# Minibinder edits against an Acidobacteriota SRPBCC family protein

The target is an SRPBCC family protein from an Acidobacteriota bacterium.

Target sequence: MRKERFTKESEVHGSPEDVFAWHEQPGAVEKLTPPWERAEVVESPGSLKAGTIVKFKVFTGPIWKLWVAEHVEYDPPRLFVDIQRQGPFAYWHHRHRFEPTGRGTTLMTDEIEYELPLSWISHLIAGNFVRSKLQRMFDYRHQVVQEAFKTIQQRDQEKQ

Starting binder sequence: MTKEEFKEKVESDFKKFKKEAKKPNADVQNVALYAYLYLEMLKAAIEEGEEEGKDYKLFTREEFEELKEAAVEVVKTGNPEKLFEVFEEALEGK

Predicted complex (target, then binder):
Amino acid sequence: MRKERFTKESEVHGSPEDVFAWHEQPGAVEKLTPPWERAEVVESPGSLKAGTIVKFKVFTGPIWKLWVAEHVEYDPPRLFVDIQRQGPFAYWHHRHRFEPTGRGTTLMTDEIEYELPLSWISHLIAGNFVRSKLQRMFDYRHQVVQEAFKTIQQRDQEKQ
Amino acid sequence: MTKEEFKEKVESDFKKFKKEAKKPNADVQNVALYAYLYLEMLKAAIEEGEEEGKDYKLFTREEFEELKEAAVEVVKTGNPEKLFEVFEEALEGK
Repeated sequence: MRKERFTKESEVHGSPEDVFAWHEQPGAVEKLTPPWERAEVVESPGSLKAGTIVKFKVFTGPIWKLWVAEHVEYDPPRLFVDIQRQGPFAYWHHRHRFEPTGRGTTLMTDEIEYELPLSWISHLIAGNFVRSKLQRMFDYRHQVVQEAFKTIQQRDQEKQ
Repeated sequence: MTKEEFKEKVESDFKKFKKEAKKPNADVQNVALYAYLYLEMLKAAIEEGEEEGKDYKLFTREEFEELKEAAVEVVKTGNPEKLFEVFEEALEGK
């Protein structure tokens, strides 16, 4: 059985420390949730530290499942990692990386390894449907973070 | 791929959902979740085929809605039989 890999990278106009800290703010998870991908936070203690459990109701149309995520690695300001403890995937491993660009900005990278519970479903006629949904979701998430730092960029472009 | 080949693939995929739901340790509600996602993927595949000038349309809008409603019922009740009945009826004569 073969794991799929998804990656999204973008430049964010803030330091790795600031971009990482943005993800630690209360409400970050809600802000990162696209309006077309309904998720209701059930439990979010506001920490990215290893051992932290976050719970969501994740909806597909009127159907929902409980998603239980566990943070398993915490290396600020450069990395945090979460896995699925319970949810719709057979496997889910999500690395959030924040690397300096050398220009005072951050290369923000989401790397996901995932596996669907019905191993044959990845061979369906629609091809990369799950991959396309991930692409659309992470395009949105990266735009949200980039927009959050846009005003800071305009005001502070002399900072290095 | 021809319309008949497309239809046969859809029938084969549905049989896999049915077989999965009948396993002794089946998570029938999760099977229904993925059946719902499959219906969305199927709609997208039909639309993509239409952009390429192919006629892959198997289900009417009403049939898609009935299938989705049947999948929702499985999640609520844990009983997949109505979903399989609706799917088989929707494919009948296609």

Every structure here is a computed model of the binder with its target, and every binding outcome is a prediction from those models, not a measurement.

## Variant 1: Q29N

Q: What does Q29N, in the binder's second helix, do to the starting design?

A: The variant is a far better predicted binder and becomes the working design. The edit shortens an amide side chain by one carbon, and neither version holds a lasting contact with the target.

The differences appear elsewhere. Binder D13 leaves target L124 to rest against I121 and hydrogen-bond to the backbone of S122. Binder M1 now meets target L124, while binder E20 and Y38 lose target L118 and L124, respectively. The benefit may be indirect, since the contacts at position 29 do not explain it.

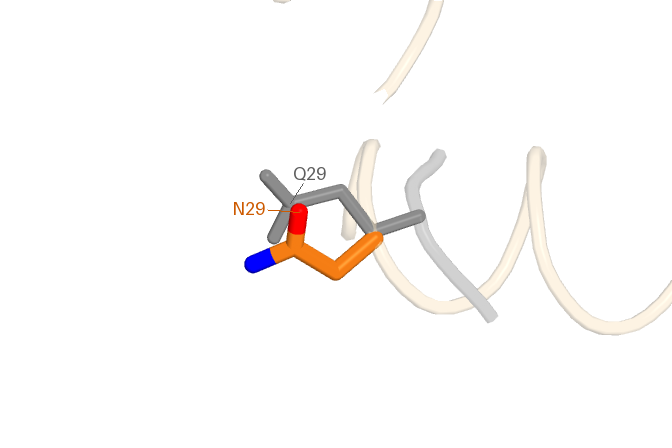
Binder edit Q29N, with the old side chain in gray and the new one in orange; target residues, blue in these close-ups, are too distant to be drawn here. Here and below, any dashes link polar atoms that lie close in one sampled model; some don't hold up in repeat predictions, and the text doesn't count them.

## Variant 2: F17I

Q: How does the design fare with F17I in the first helix?

A: It is predicted to bind worse, so F17 stays. Both side chains lie against target W120, but isoleucine is smaller and has no flat ring to offer the tryptophan. Binder K16 gains a hydrogen bond to the backbone of W120 and binder E20 reaches the same residue, while binder D13 and Y38 lose touch with it. The hydrogen bond from binder Y34 to the backbone of target P88 also disappears. The aromatic ring probably supports a better fit around W120.

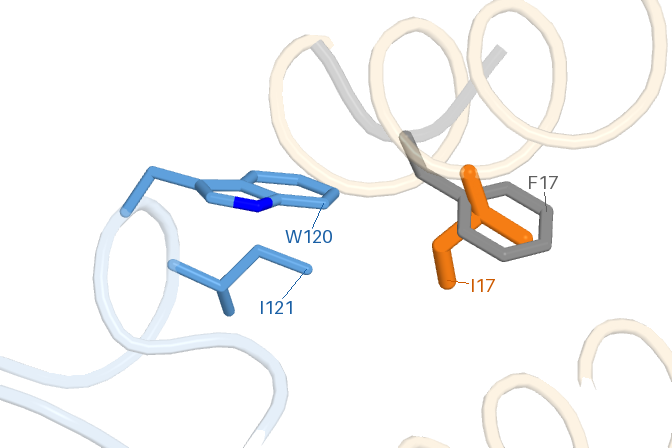
Binder edit F17I, shown with target W120 and I121.

## Variant 3: M41V

Q: What is the effect of M41V, partway along the second helix?

A: The predicted effect is strongly negative, and M41 is kept. Methionine reaches target I121, A126 and F129, a nonpolar patch on a target helix and the loop before it. Valine retains A126 and F129 but exchanges I121 for I125. Binder Y38 and L42 lose their own contacts with I125, and binder D13 loses a hydrogen bond to target S122. A short, branched side chain seems to fit this patch less well than a long, flexible one.

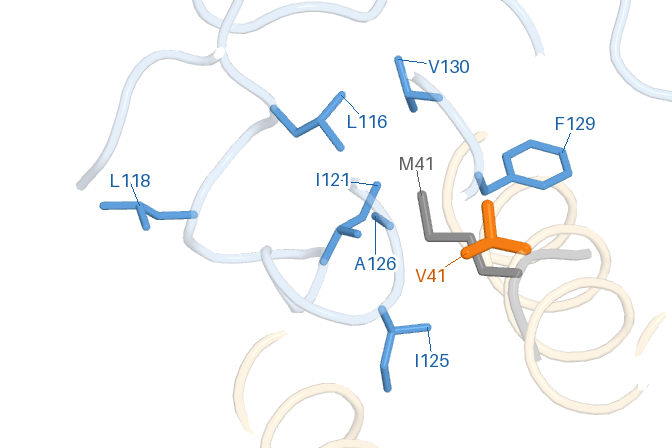
Binder edit M41V, shown with target L116, L118, I121, I125, A126, F129 and V130.

## Variant 4: Y38F

Q: What follows from Y38F, which removes a hydroxyl group from the second helix?

A: Predicted binding is about the same, and the working design keeps Y38. Either ring sits against target W120, I121 and I125. These partners are largely nonpolar, which suggests that the ring does the work and the hydroxyl adds little.

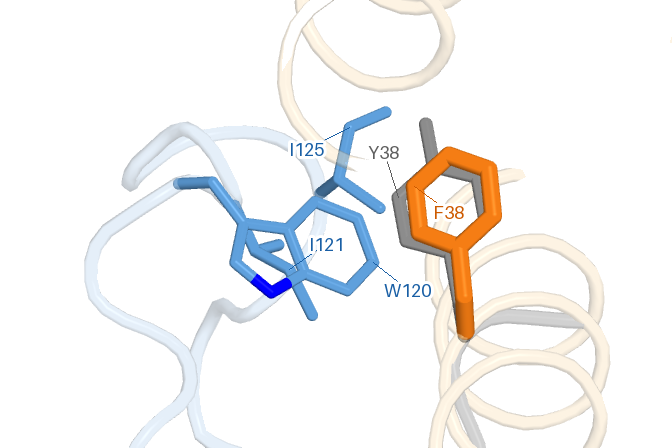
Binder edit Y38F, shown with target W120, I121 and I125.

## Variant 5: L33R

Q: How does L33R, a positive charge early in the second helix, affect the design?

A: This variant is a much poorer predicted binder and is set aside. Leucine contacts T60 and I63 on the target's strands. Arginine keeps I63, loses T60 and comes up against target K65. Placing a charge on a nonpolar surface, beside another positive charge, is a likely cost. Farther away, binder Y34 loses its hydrogen bond to the backbone of target P88, and binder M41 and L42 separate from target I121 and I125, respectively.

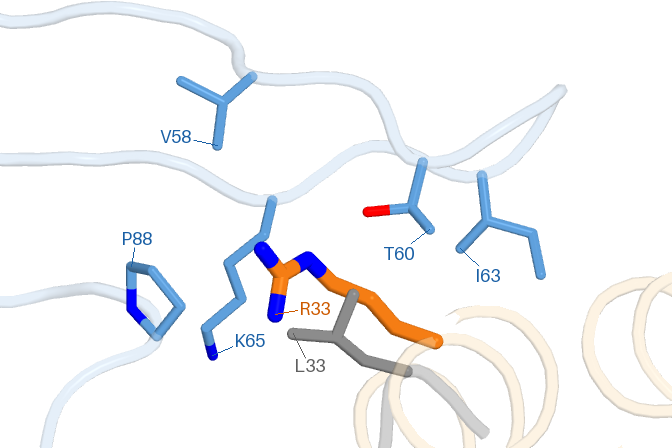
Binder edit L33R, shown with target V58, T60, I63, K65 and P88.

## Variant 6: L37G

Q: What happens when L37G removes a side chain from the middle of the second helix?

A: The design is predicted to bind far worse, so L37 remains. Leucine only grazes target T60, and glycine has slight contact with T60 and F129, so the local contacts say little about the size of the drop. Glycine tends to destabilize helices and may also leave a cavity. Either could account for the losses along the binder's first helix and N-terminus, where M1, F6 and D13 part from target L124, I125 and W120, respectively.

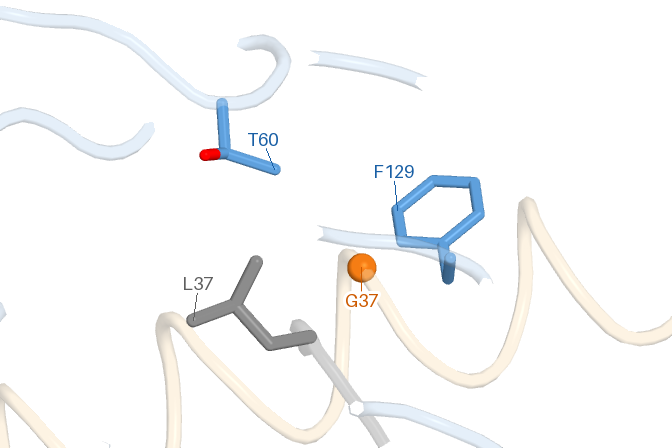
Binder edit L37G, shown with target T60 and F129.

## Variant 7: M41Y

Q: What does M41Y, an aromatic ring in the second helix, do?

A: Its predicted effect is large and negative, and M41 again stays. Tyrosine keeps methionine's contact with target F129 and picks up I125, but gives up I121 and A126. Binder D13 also loses its hold on target S122, including the hydrogen bonds to both backbone and side chain. Since the smaller valine and the bulkier tyrosine both fare badly, the site appears to depend on shape, favoring a slender chain that can bend to fit.

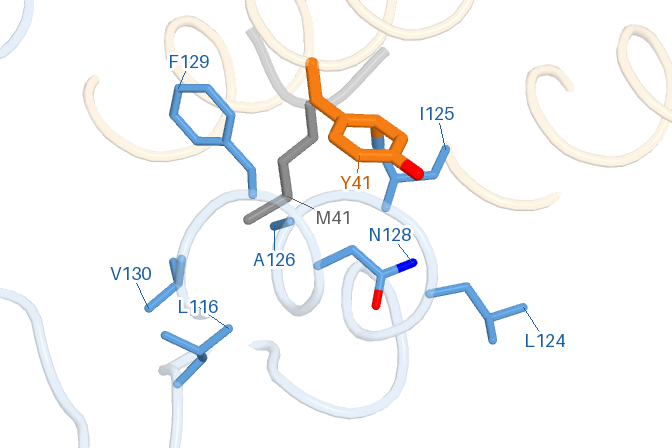
Binder edit M41Y, shown with target L116, L124, I125, A126, N128, F129 and V130.

## Variant 8: Y36W

Q: How does the design respond to Y36W, a larger ring in the second helix?

A: Predicted binding is essentially unchanged, and Y36 is retained. Both rings cover target T60, G61, P62 and I63, where the chain turns between two strands. Binder V72, in the third helix, loses its contact with target I63. There seems to be room for tryptophan, but its extra surface finds no new partner.

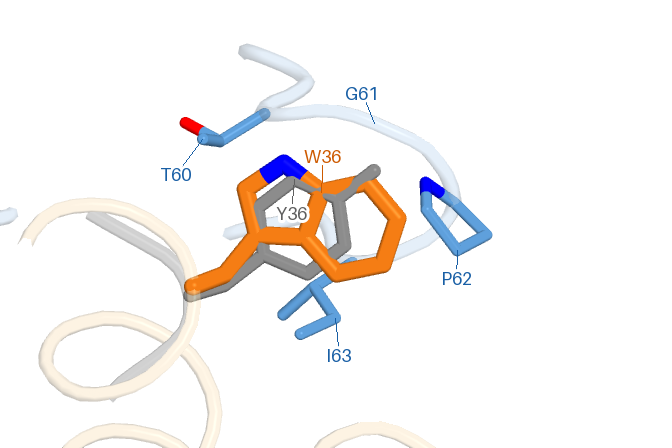
Binder edit Y36W, shown with target T60, G61, P62 and I63.

## Variant 9: N30D

Q: What comes of N30D, a negative charge near the start of the second helix?

A: The variant is predicted to bind better and becomes the working design, now Q29N+N30D. Asparagine forms a hydrogen bond with target K65, and aspartate, which has nearly the same shape, makes a salt bridge with it. The added charge attraction is the likely source of the gain, which comes even though binder L33 loses contact with target T60.

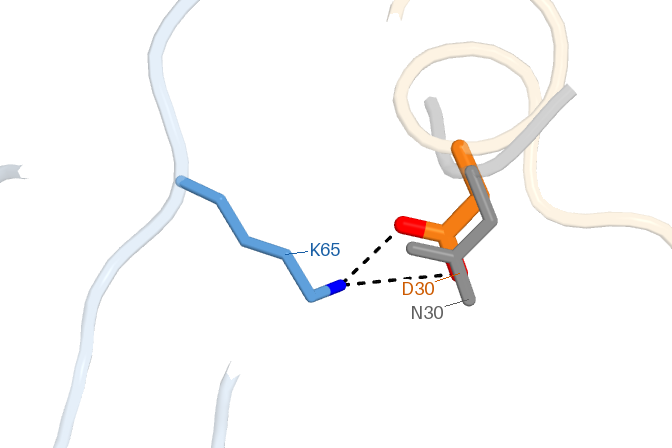
Binder edit N30D, shown with target K65.

## Variant 10: A45P

Q: What is the outcome of A45P, late in the second helix?

A: The result is a far poorer predicted binder, so A45 is kept. Alanine only brushes target I125, and proline makes no persistent contact. The binder as a whole settles differently on the target. Its M1, F6 and K9 lose target L124, I125 and S122, respectively, while its D13, E20 and L33 meet target L124, W120 and T60. Proline cannot donate a backbone hydrogen bond, so it probably distorts the helix that carries much of the interface.

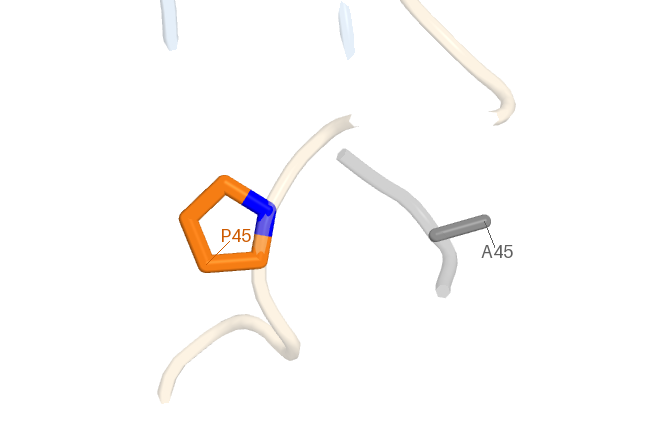
Binder edit A45P, with the old binder laid onto the new pose and no target residue near enough to be drawn.

## Variant 11: Y34L

Q: What does Y34L, an aliphatic side chain in place of a ring in the second helix, bring about?

A: The predicted effect is sharply negative, and Y34 stays. Tyrosine hydrogen-bonds to the backbone of target P88 and lies against P117 and L118, all in loops. Leucine cannot make that bond and instead meets target W120, I121, L124 and I125 as the binder moves to a different position. Binder D13 and F17 gain target L124, and binder E20 gains W120, but binder M1, F6 and K9 lose the same partners as with A45P. Tyrosine likely helps fix the binder's placement, though this edit cannot separate the role of the ring from that of the hydroxyl.

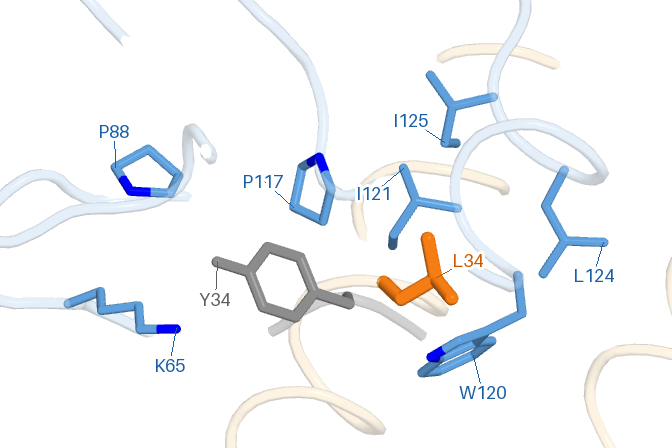
Binder edit Y34L, shown with target K65, P88, P117, W120, I121, L124 and I125.

## Variant 12: L42F

Q: How does L42F, toward the far end of the second helix, change things?

A: The predicted effect is roughly neutral, and the working design keeps L42. Leucine rests against target I125, whereas phenylalanine makes only glancing contact with it. The position seems to tolerate either nonpolar side chain, with nothing gained from the added bulk.

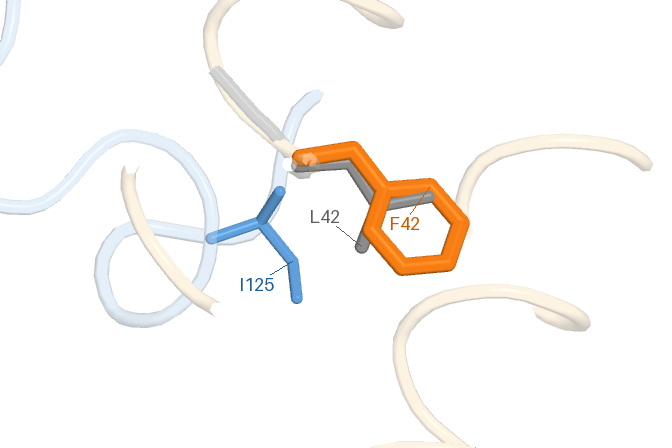
Binder edit L42F, shown with target I125.

## Variant 13: L33F

Q: What results from L33F, an aromatic ring early in the second helix?

A: This is a better predicted binder, and the working design becomes Q29N+N30D+L33F. Leucine at this stage touches target I63 and K65. Phenylalanine keeps both and extends to T60, W64 and P88, spanning the strands and a neighboring loop. Binder A32 gains target I63 and binder Y34 gains K65, although binder M41 loses I121. Taken with L33R, the outcome suggests that this surface suits a broad, uncharged side chain.

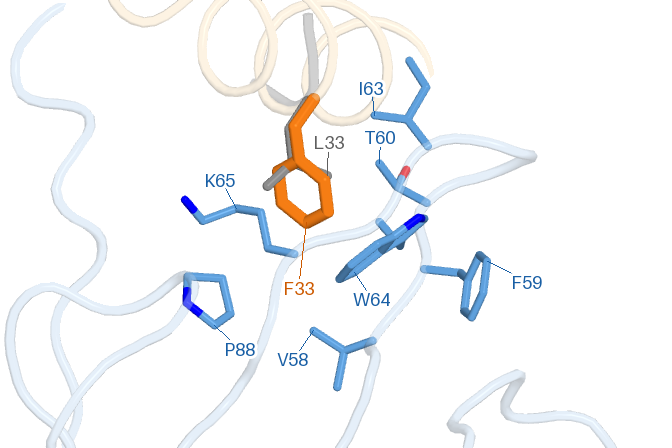
Binder edit L33F, shown with target V58, F59, T60, I63, W64, K65 and P88.

## Variant 14: A44S

Q: What does A44S, which adds a hydroxyl late in the second helix, do?

A: The variant is predicted to bind about as well as the working design, which keeps A44. Both small side chains sit against target F129. The hydroxyl gains no hydrogen bond to the target, but it is apparently small enough to be accommodated.

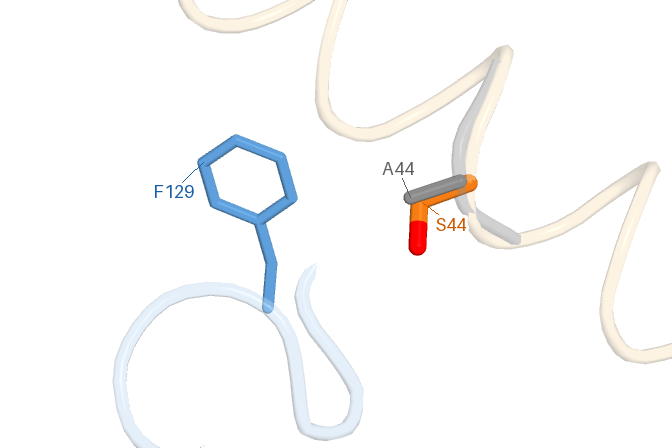
Binder edit A44S, shown with target F129.

## Variant 15: E48D

Q: How does the design fare with E48D, a shorter acid at the end of the second helix?

A: Predicted binding hardly changes, and E48 remains. Glutamate just reaches target N128, while aspartate has no consistent contact with the target. That faint contact probably contributes little.

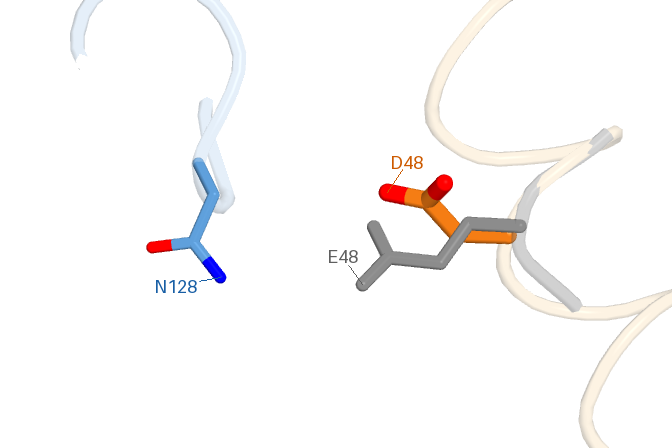
Binder edit E48D, shown with target N128.

## The resulting design

The best design overall is Q29N+N30D+L33F, which is predicted to bind far better than the starting design. Its interface is modeled with confidence, and in this complex binder N29 forms a hydrogen bond to the backbone of target W64.

Final binder sequence: MTKEEFKEKVESDFKKFKKEAKKPNADVNDVAFYAYLYLEMLKAAIEEGEEEGKDYKLFTREEFEELKEAAVEVVKTGNPEKLFEVFEEALEGK

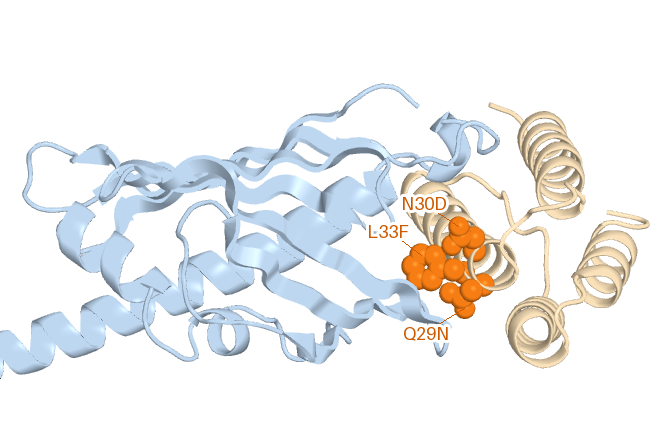
The whole final complex, with the target in pale blue, the binder in pale orange and the side chains that differ from the start as orange spheres.

## What this target wants from a binder

The predictions favor a binder whose second helix spans two largely nonpolar areas of the target. At the strands around target T60 to K65, they favor a broad, uncharged ring at binder position 33, an aspartate at 30 to pair with target K65, and either tyrosine or tryptophan at 36. Asparagine is preferred to glutamine at 29, for reasons that remain uncertain. Tyrosine at binder position 34 links this area to the target's loops through its hydrogen bond to the backbone of P88.

Along target W120 to F129, the models favor flexible methionine at binder position 41 and phenylalanine at 17, and accept either tyrosine or phenylalanine at 38. Hydrogen bonds from binder D13 to target S122 accompany the best design, though that position is never edited. Binder positions 42, 44 and 48 tolerate the conservative edits tried, without gain.

The predictions argue against a positive charge at binder position 33, a short branched or bulky aromatic side chain at 41, and aliphatic replacements for the rings at 17 and 34. They also disfavor glycine at 37 and proline at 45, where the original residues touch the target only lightly when edited but probably help keep the binding helix in shape.